# Tuning an antibody Fv against a 4,5-dioxygenase

The starting design is an antibody Fv that sits across a helix and the adjoining loop of a 4,5-dioxygenase from Pseudomonadota. All structures and outcomes here are model predictions, untested by experiment.

Target: MIPADPARRSGESPAVESWHAHVYFDAATRDAAWALRERIVATFGAAMQMGRFHERPVGPHPRWSYQVAFKPEEFARIATWLALHHDGLDVFLHPNTGDALTDHRDRAIWIGRSHVLDLAVLGG

Starting Fv: VH: QVQLVQSGAEVKKPGASVKVSCKASGYTLILKLINWVRQATGQGLEWMGWMFFANGETGYAQKFQGRVTMTRNTSISTAYMELSSLRSEDTAVYYCARLLNIIPTDDDDSEGVWGQGTTVTVSS VL: QSVLTQPPSVSAAPGQKVTISCSGSSSYLRDNDVYWYQQLPGTAPKLLIYSNDERPSGIPDRFSGSKSGTSATLGITGLQTGDEADYYCGTDDFFRGRRFVFGGGTKLTVL

The two are predicted to dock like this:
Amino acid sequence: MIPADPARRSGESPAVESWHAHVYFDAATRDAAWALRERIVATFGAAMQMGRFHERPVGPHPRWSYQVAFKPEEFARIATWLALHHDGLDVFLHPNTGDALTDHRDRAIWIGRSHVLDLAVLGG
Amino acid sequence: QVQLVQSGAEVKKPGASVKVSCKASGYTLILKLINWVRQATGQGLEWMGWMFFANGETGYAQKFQGRVTMTRNTSISTAYMELSSLRSEDTAVYYCARLLNIIPTDDDDSEGVWGQGTTVTVSS
Amino acid sequence: QSVLTQPPSVSAAPGQKVTISCSGSSSYLRDNDVYWYQQLPGTAPKLLIYSNDERPSGIPDRFSGSKSGTSATLGITGLQTGDEADYYCGTDDFFRGRRFVFGGGTKLTVL
Repeated sequence: MIPADPARRSGESPAVESWHAHVYFDAATRDAAWALRERIVATFGAAMQMGRFHERPVGPHPRWSYQVAFKPEEFARIATWLALHHDGLDVFLHPNTGDALTDHRDRAIWIGRSHVLDLAVLGG
Repeated sequence: QVQLVQSGAEVKKPGASVKVSCKASGYTLILKLINWVRQATGQGLEWMGWMFFANGETGYAQKFQGRVTMTRNTSISTAYMELSSLRSEDTAVYYCARLLNIIPTDDDDSEGVWGQGTTVTVSS
Repeated sequence: QSVLTQPPSVSAAPGQKVTISCSGSSSYLRDNDVYWYQQLPGTAPKLLIYSNDERPSGIPDRFSGSKSGTSATLGITGLQTGDEADYYCGTDDFFRGRRFVFGGGTKLTVL
């Protein structure tokens, strides 16, 4: 059964309003994750929004993480940079289309190893 | 304690330019946006633009595009705002401020810091 | 222009509660966090509330913020004569060129 996605009813692909990249880490990789966070900010500045440095799982994320938010026109630049410079940390990217469950479940991009998300928190 | 200290009052004639400085003390600005805001007597706050201190990237409000230039000198932790082709309606107090955070406040106590203001009077 | 709308003035007596609204479209307020600034007469603005409802260190808990639908609200309880000031809401409009947008301001008079 297809969820009630307004864009699917109209026959159009949903618009991507933004992207999130979640950098995953744990206690052992905390310092590396922090260093990467500073490099992301220094490299991209106002082209992205850095999220809180979570030293616990939050939302659907099964690991410690922080979020990088950016506009679709920045995707090629930021995703390429993360692919080259993630320093062995796993990165979960997803679009934001207004349908969070579908965006995390069906539209995930992983740099490094993938992880099983807690999708139950995204029920809407 | 983080402070933003601005240069002193200026009196200018129409058609001239003014350059206001904003020096940070108490921490580094390198990964921070510096915003400029003005306020005419009895009026509200008017956002003029931001500058990313690390690389000098700027985003100007449409109203000031073409007349405003925001720069910095990283070695002395100082931001500058220059407004050209002055008119009488540019008479205002000009503030530098931390308004937009690329990084959330949980990483830094300096969010929300404003300079003391610089009065610019444009009169013939 | 009127992305964020505030009433031009509000008033209340010392000890009372007052609220100041900041109105915008529901999509705009959904997408953007709201900040509140206090400007005492003759001074620079000061951050009062960030991220819709968070207080910086040093701001007493009688100041509160909330956001719902088309409105953000600054609440002030236990009103003091020293609270007489102009209050501005503002937003970081990241997705439209990363612009900061201020409301028009509200003058609070303590009678």

Numbering runs sequentially along each chain, without an antibody scheme. VH Leu31, Phe52 and Ile103 gather around target Val41 on the helix, while CDR-H3 follows the target loop from Gln49 to Arg52. VL Phe94, Phe95 and Arg98 cover target Ala46 to Gln49 and the neighbouring strands.

## 1. VH L31R and VL R98I

VH Leu31 rests against target Val41 and Ala42. VL Arg98 touches target Ala46 and hydrogen-bonds to Gln49 and the Met48 backbone. With both replaced, predicted binding is far weaker, and the starting design stays.

No reliable pose emerges. A charge on the nonpolar patch or the loss of hydrogen bonding could be responsible.

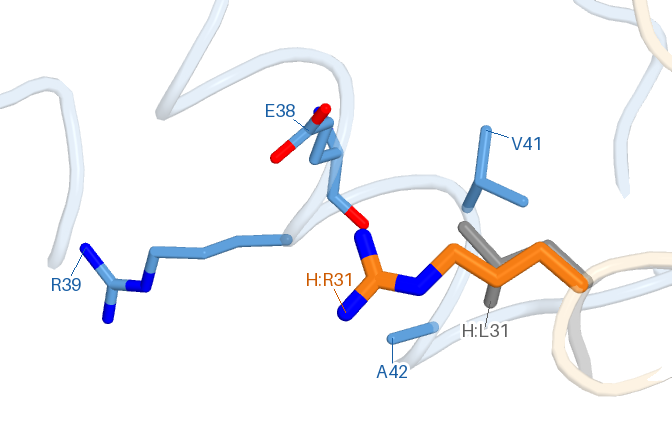
VH L31R near target Glu38, Val41 and Ala42, with the old side chain gray, the new one orange and target residues blue. Throughout, dashed lines are the polar contacts of just the one model drawn; the text counts only contacts that most of the models share.

## 2. VH A54L

VH Ala54, in CDR-H2, has no consistent target contact. Leucine is predicted to strengthen binding and is carried forward.

It reaches target Ala42, probably extending the hydrophobic cover over the helix. The gain comes despite VH Asn101 and VL Arg98 losing hydrogen bonds to target Gln49.

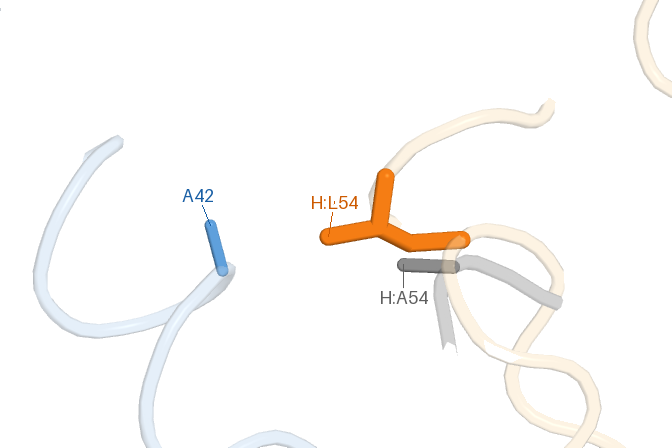
VH A54L beside target Ala42.

## 3. VH F52L and I103V

VH Phe52 lies against target Val41 and Gly45, and VH Ile103 against target Trp34 and Val41. Predicted affinity falls sharply, so both substitutions are dropped.

VH Leu52 retains only target Gly45, and VH Val103 only target Val41. The smaller side chains likely loosen the fit around the helix, and hydrogen bonds recovered elsewhere do not compensate.

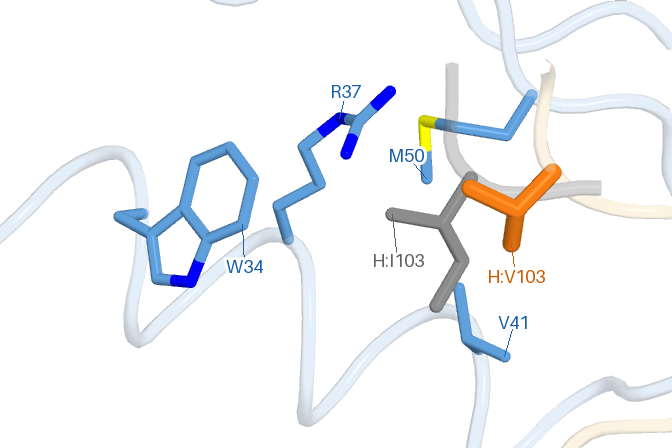
VH I103V among target Trp34, Arg37, Val41 and Met50.

## 4. VL Y50R and F94L

VL Tyr50, a framework residue, leans on target Arg52 and hydrogen-bonds to it. VL Phe94 spans target Ala47 to Gln49 and Ala69 to Lys71. The modelled interaction gets weaker, and neither substitution is kept.

VL Arg50 brings a like charge close to target Arg52, while VL Leu94 only grazes the surface. Repulsion and lost aromatic coverage are both plausible causes.

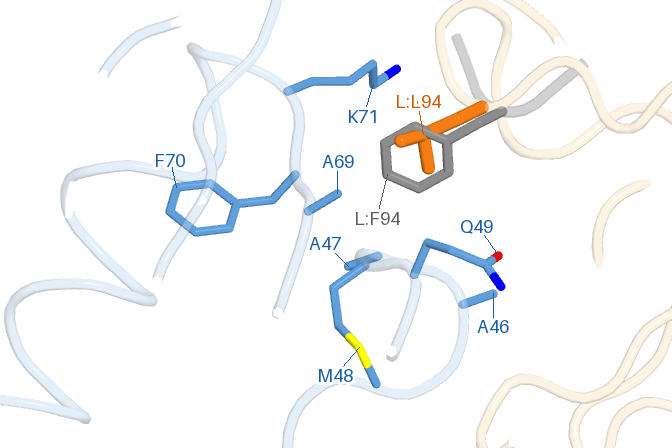
VL F94L with target Ala46 to Gln49 and Ala69 to Lys71.

## 5. VH I102W and P104Q

In CDR-H3, Ile102 contacts target Val41 and Met48. VH Pro104 lies along target Met50 to Arg52, its backbone hydrogen-bonded to Arg37. Predicted affinity rises, making this the best design so far.

VH Trp102 settles against target Gln49, and VH Gln104 keeps the bond to target Arg37. Both form backbone hydrogen bonds with the target's Met50 backbone. This pairing may anchor CDR-H3, though neither substitution can be credited alone.

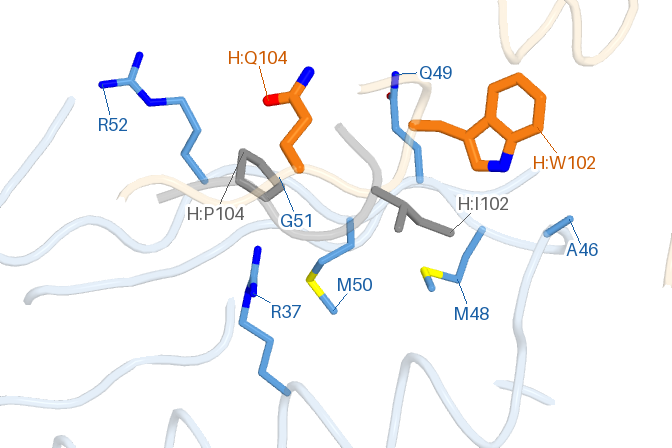
VH I102W and P104Q with target Arg37, Gln49, Met50 and Arg52.

## 6. VH I103R

VH Ile103 sits against target Val41. With arginine there, predicted binding is weaker, so isoleucine stays.

The arginine merely brushes target Trp34 and Arg37, the pose shifts, and VH Trp102 loses its backbone bond to target Met50. A long, charged side chain seems a poor partner for the valine.

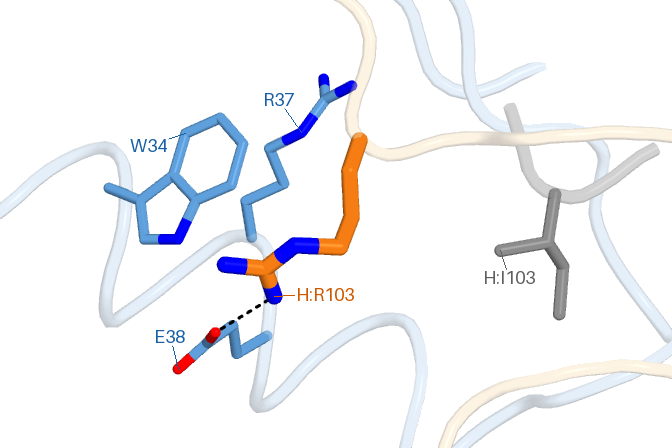
VH I103R near target Trp34, Arg37 and Glu38, with the old binder overlaid on the new pose.

## 7. VH T105I, VL D33E and VL R96H

VH Thr105 skims target Trp34 and Arg37, while VL Asp33 and Arg96 make no lasting contact. The modelled interaction gets stronger, and all three substitutions are carried forward.

VH Ile105 nestles against target Glu38 and Val41, and both VL positions remain uninvolved. Added nonpolar contact with the helix is the likeliest explanation, although this candidate does not isolate it.

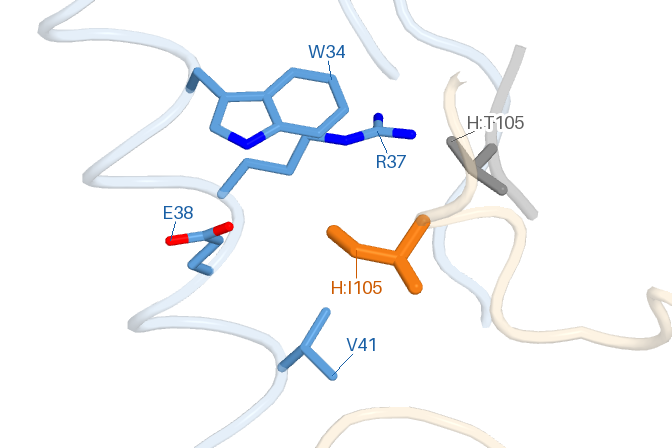
VH T105I alongside target Trp34, Arg37, Glu38 and Val41.

## 8. VH Q104E, VH E111M and VL N52D

VH Gln104 touches target Arg52 and bonds through its backbone to target Arg37 and Met50. VH Glu111 and VL Asn52 have no regular target partners. The combination is predicted to weaken binding and is discarded.

VH Glu104 loses those backbone bonds and forms no salt bridge with either target arginine. The other positions still make no contact, so a loosened CDR-H3 may be the cause.

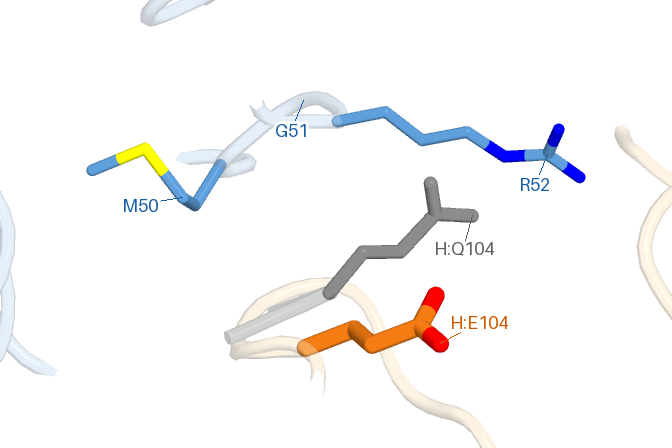
VH Q104E next to target Met50, Gly51 and Arg52.

## 9. VH S110L, VL R30E and VL F100Y

VL Arg30 just reaches target Glu17, whereas VH Ser110 and VL Phe100 do not engage the target. Predicted affinity is essentially unchanged, and the best design so far stands.

None of the new side chains holds a contact, which may explain the indifference. VL Glu33 and Ser51 gain polar interactions with target Arg52, without evident benefit.

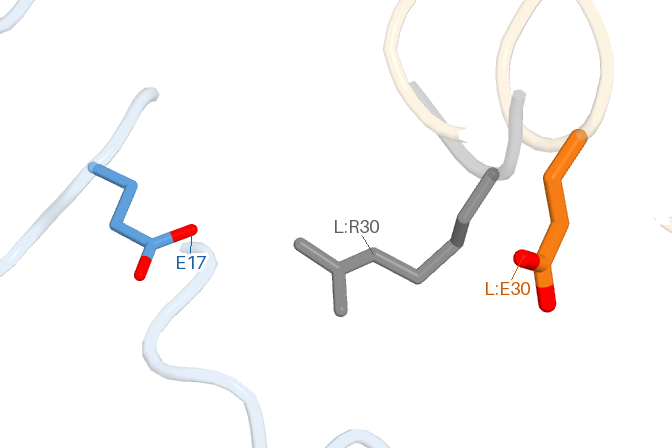
VL R30E near target Glu17.

## 10. VH K32R

VH Lys32, in CDR-H1, has no stable target contact. The modelled interaction stays about the same, and lysine is retained.

Arginine finds no partner either. Preserving the charge at a noncontacting position presumably disturbs little.

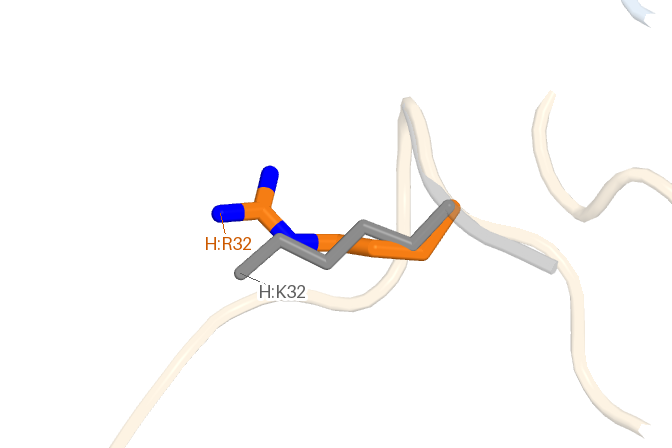
VH K32R, with no target residue close enough to draw.

## 11. VH L31Y, VL Y50D and VL D92R

VH Leu31 covers target Glu38, Val41 and Ala42, VL Tyr50 holds target Arg52, and VL Asp92 lightly touches target Gln49. Predicted binding is much weaker, so the candidate is set aside.

VH Tyr31 keeps only target Val41. VL Asp50 fails to engage target Arg52 despite its opposite charge, and VL Arg92 has no steady partner. Any of the three could contribute.

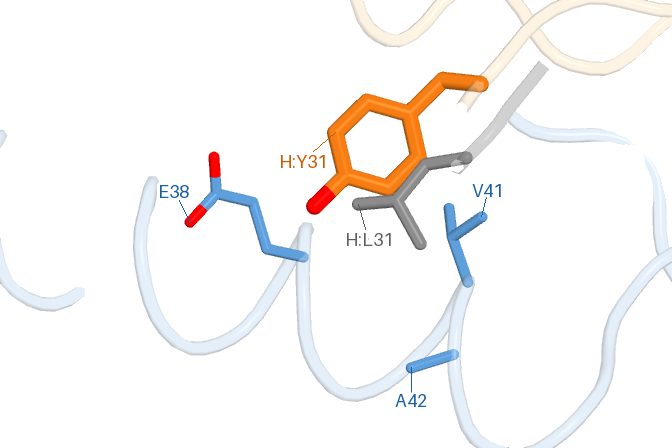
VH L31Y facing target Glu38, Val41 and Ala42.

## 12. VL D92R

Here VL Asp92, with its marginal contact to target Gln49, is replaced alone. Predicted affinity falls steeply, and aspartate stays.

Arginine also only grazes target Gln49, so direct contacts do not explain the loss. The effect may be indirect: VH Gln104 loses its backbone bond to target Met50, and VL Tyr50 no longer rests on target Arg52. This substitution could account for much of candidate 11's decline.

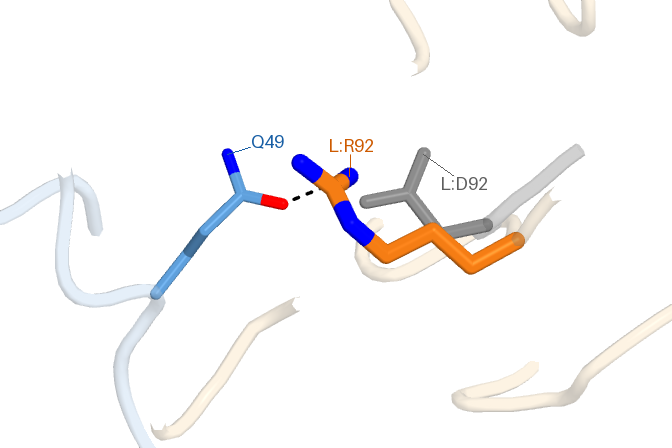
VL D92R beside target Gln49.

## 13. VH Q104W

VH Gln104 contacts target Arg52, with its backbone bonded to target Arg37 and Met50. Predicted binding holds roughly level with tryptophan, and glutamine is kept.

VH Trp104 preserves those bonds and lies against target Gly51 and Arg52. Together with candidate 8, this suggests that backbone placement matters more here than side-chain size.

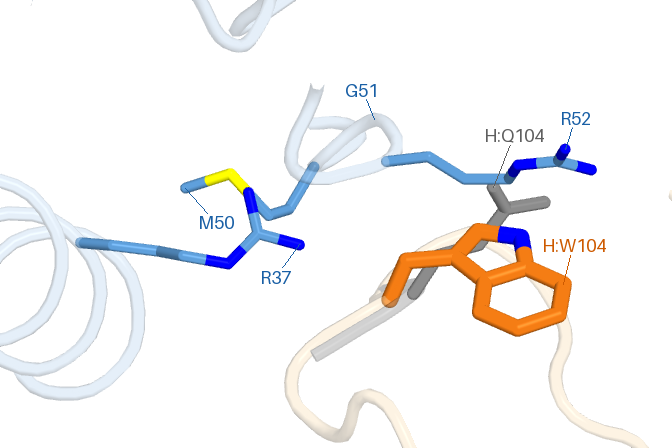
VH Q104W with target Arg37, Met50, Gly51 and Arg52.

## 14. VH D107F, VL Y50Q and VL R98G

VH Asp107 touches target Trp34, VL Tyr50 engages target Arg52, and VL Arg98 hydrogen-bonds to the target's Ala46 backbone. The modelled interaction gets weaker, leaving the best design so far in place.

VH Phe107 contacts target Trp34 and Phe53, but both VL positions let go, and VH Gln104 loses its bond to target Met50. These losses probably outweigh the added aromatic contact.

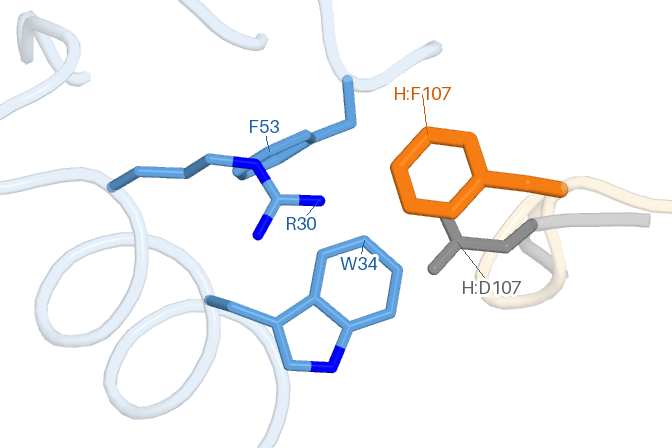
VH D107F among target Arg30, Trp34 and Phe53.

## 15. VH W102N

VH Trp102 lies against target Gln49 and pairs with the backbone of target Met50. Asparagine is predicted to weaken binding and is not adopted.

It makes only glancing contact with target Val41, Met48 and Met50, and the backbone bond from VH Gln104 to target Met50 also disappears. A bulky hydrophobic side chain likely helps seat this stretch of CDR-H3.

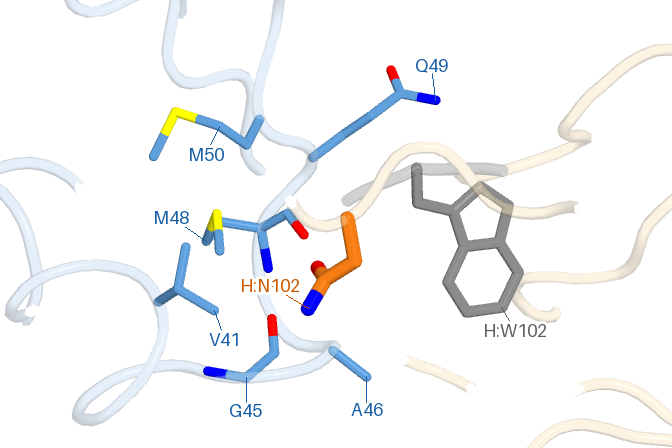
VH W102N with target Val41, Met48, Gln49 and Met50.

## The final design and what the target wants

Candidate 7 is the overall best, with much stronger predicted binding than the start and a confidently modelled interface. It carries VH A54L, I102W, P104Q and T105I, plus VL D33E and R96H.

Final Fv: VH: QVQLVQSGAEVKKPGASVKVSCKASGYTLILKLINWVRQATGQGLEWMGWMFFLNGETGYAQKFQGRVTMTRNTSISTAYMELSSLRSEDTAVYYCARLLNWIQIDDDDSEGVWGQGTTVTVSS VL: QSVLTQPPSVSAAPGQKVTISCSGSSSYLRDNEVYWYQQLPGTAPKLLIYSNDERPSGIPDRFSGSKSGTSATLGITGLQTGDEADYYCGTDDFFHGRRFVFGGGTKLTVL

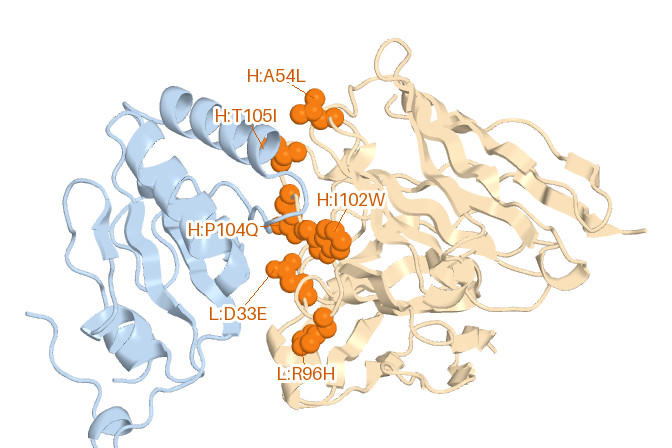
The final complex, with the target pale blue, the binder pale orange and side chains that differ from the start as orange spheres.

On the target helix around Val41 and Ala42, the predictions favor close hydrophobic cover from VH Leu31, Phe52, Leu54, Ile103 and Ile105. Along the loop, they favor backbone pairing with target Met50, supported by tryptophan at VH 102 and glutamine or tryptophan at VH 104.

In VL, they favor keeping Asp92 despite its minimal contact. Combined substitutions give more tentative support to VL Tyr50 against target Arg52, aromatic VL Phe94 over the loop, and VL Arg98 as a hydrogen-bond donor.

The predictions argue against arginine at VH 103 or VL 92, a small polar residue at VH 102, and shrinking VH Phe52 and Ile103 together. They also give no reason to assume that an acid placed near target Arg52 will help.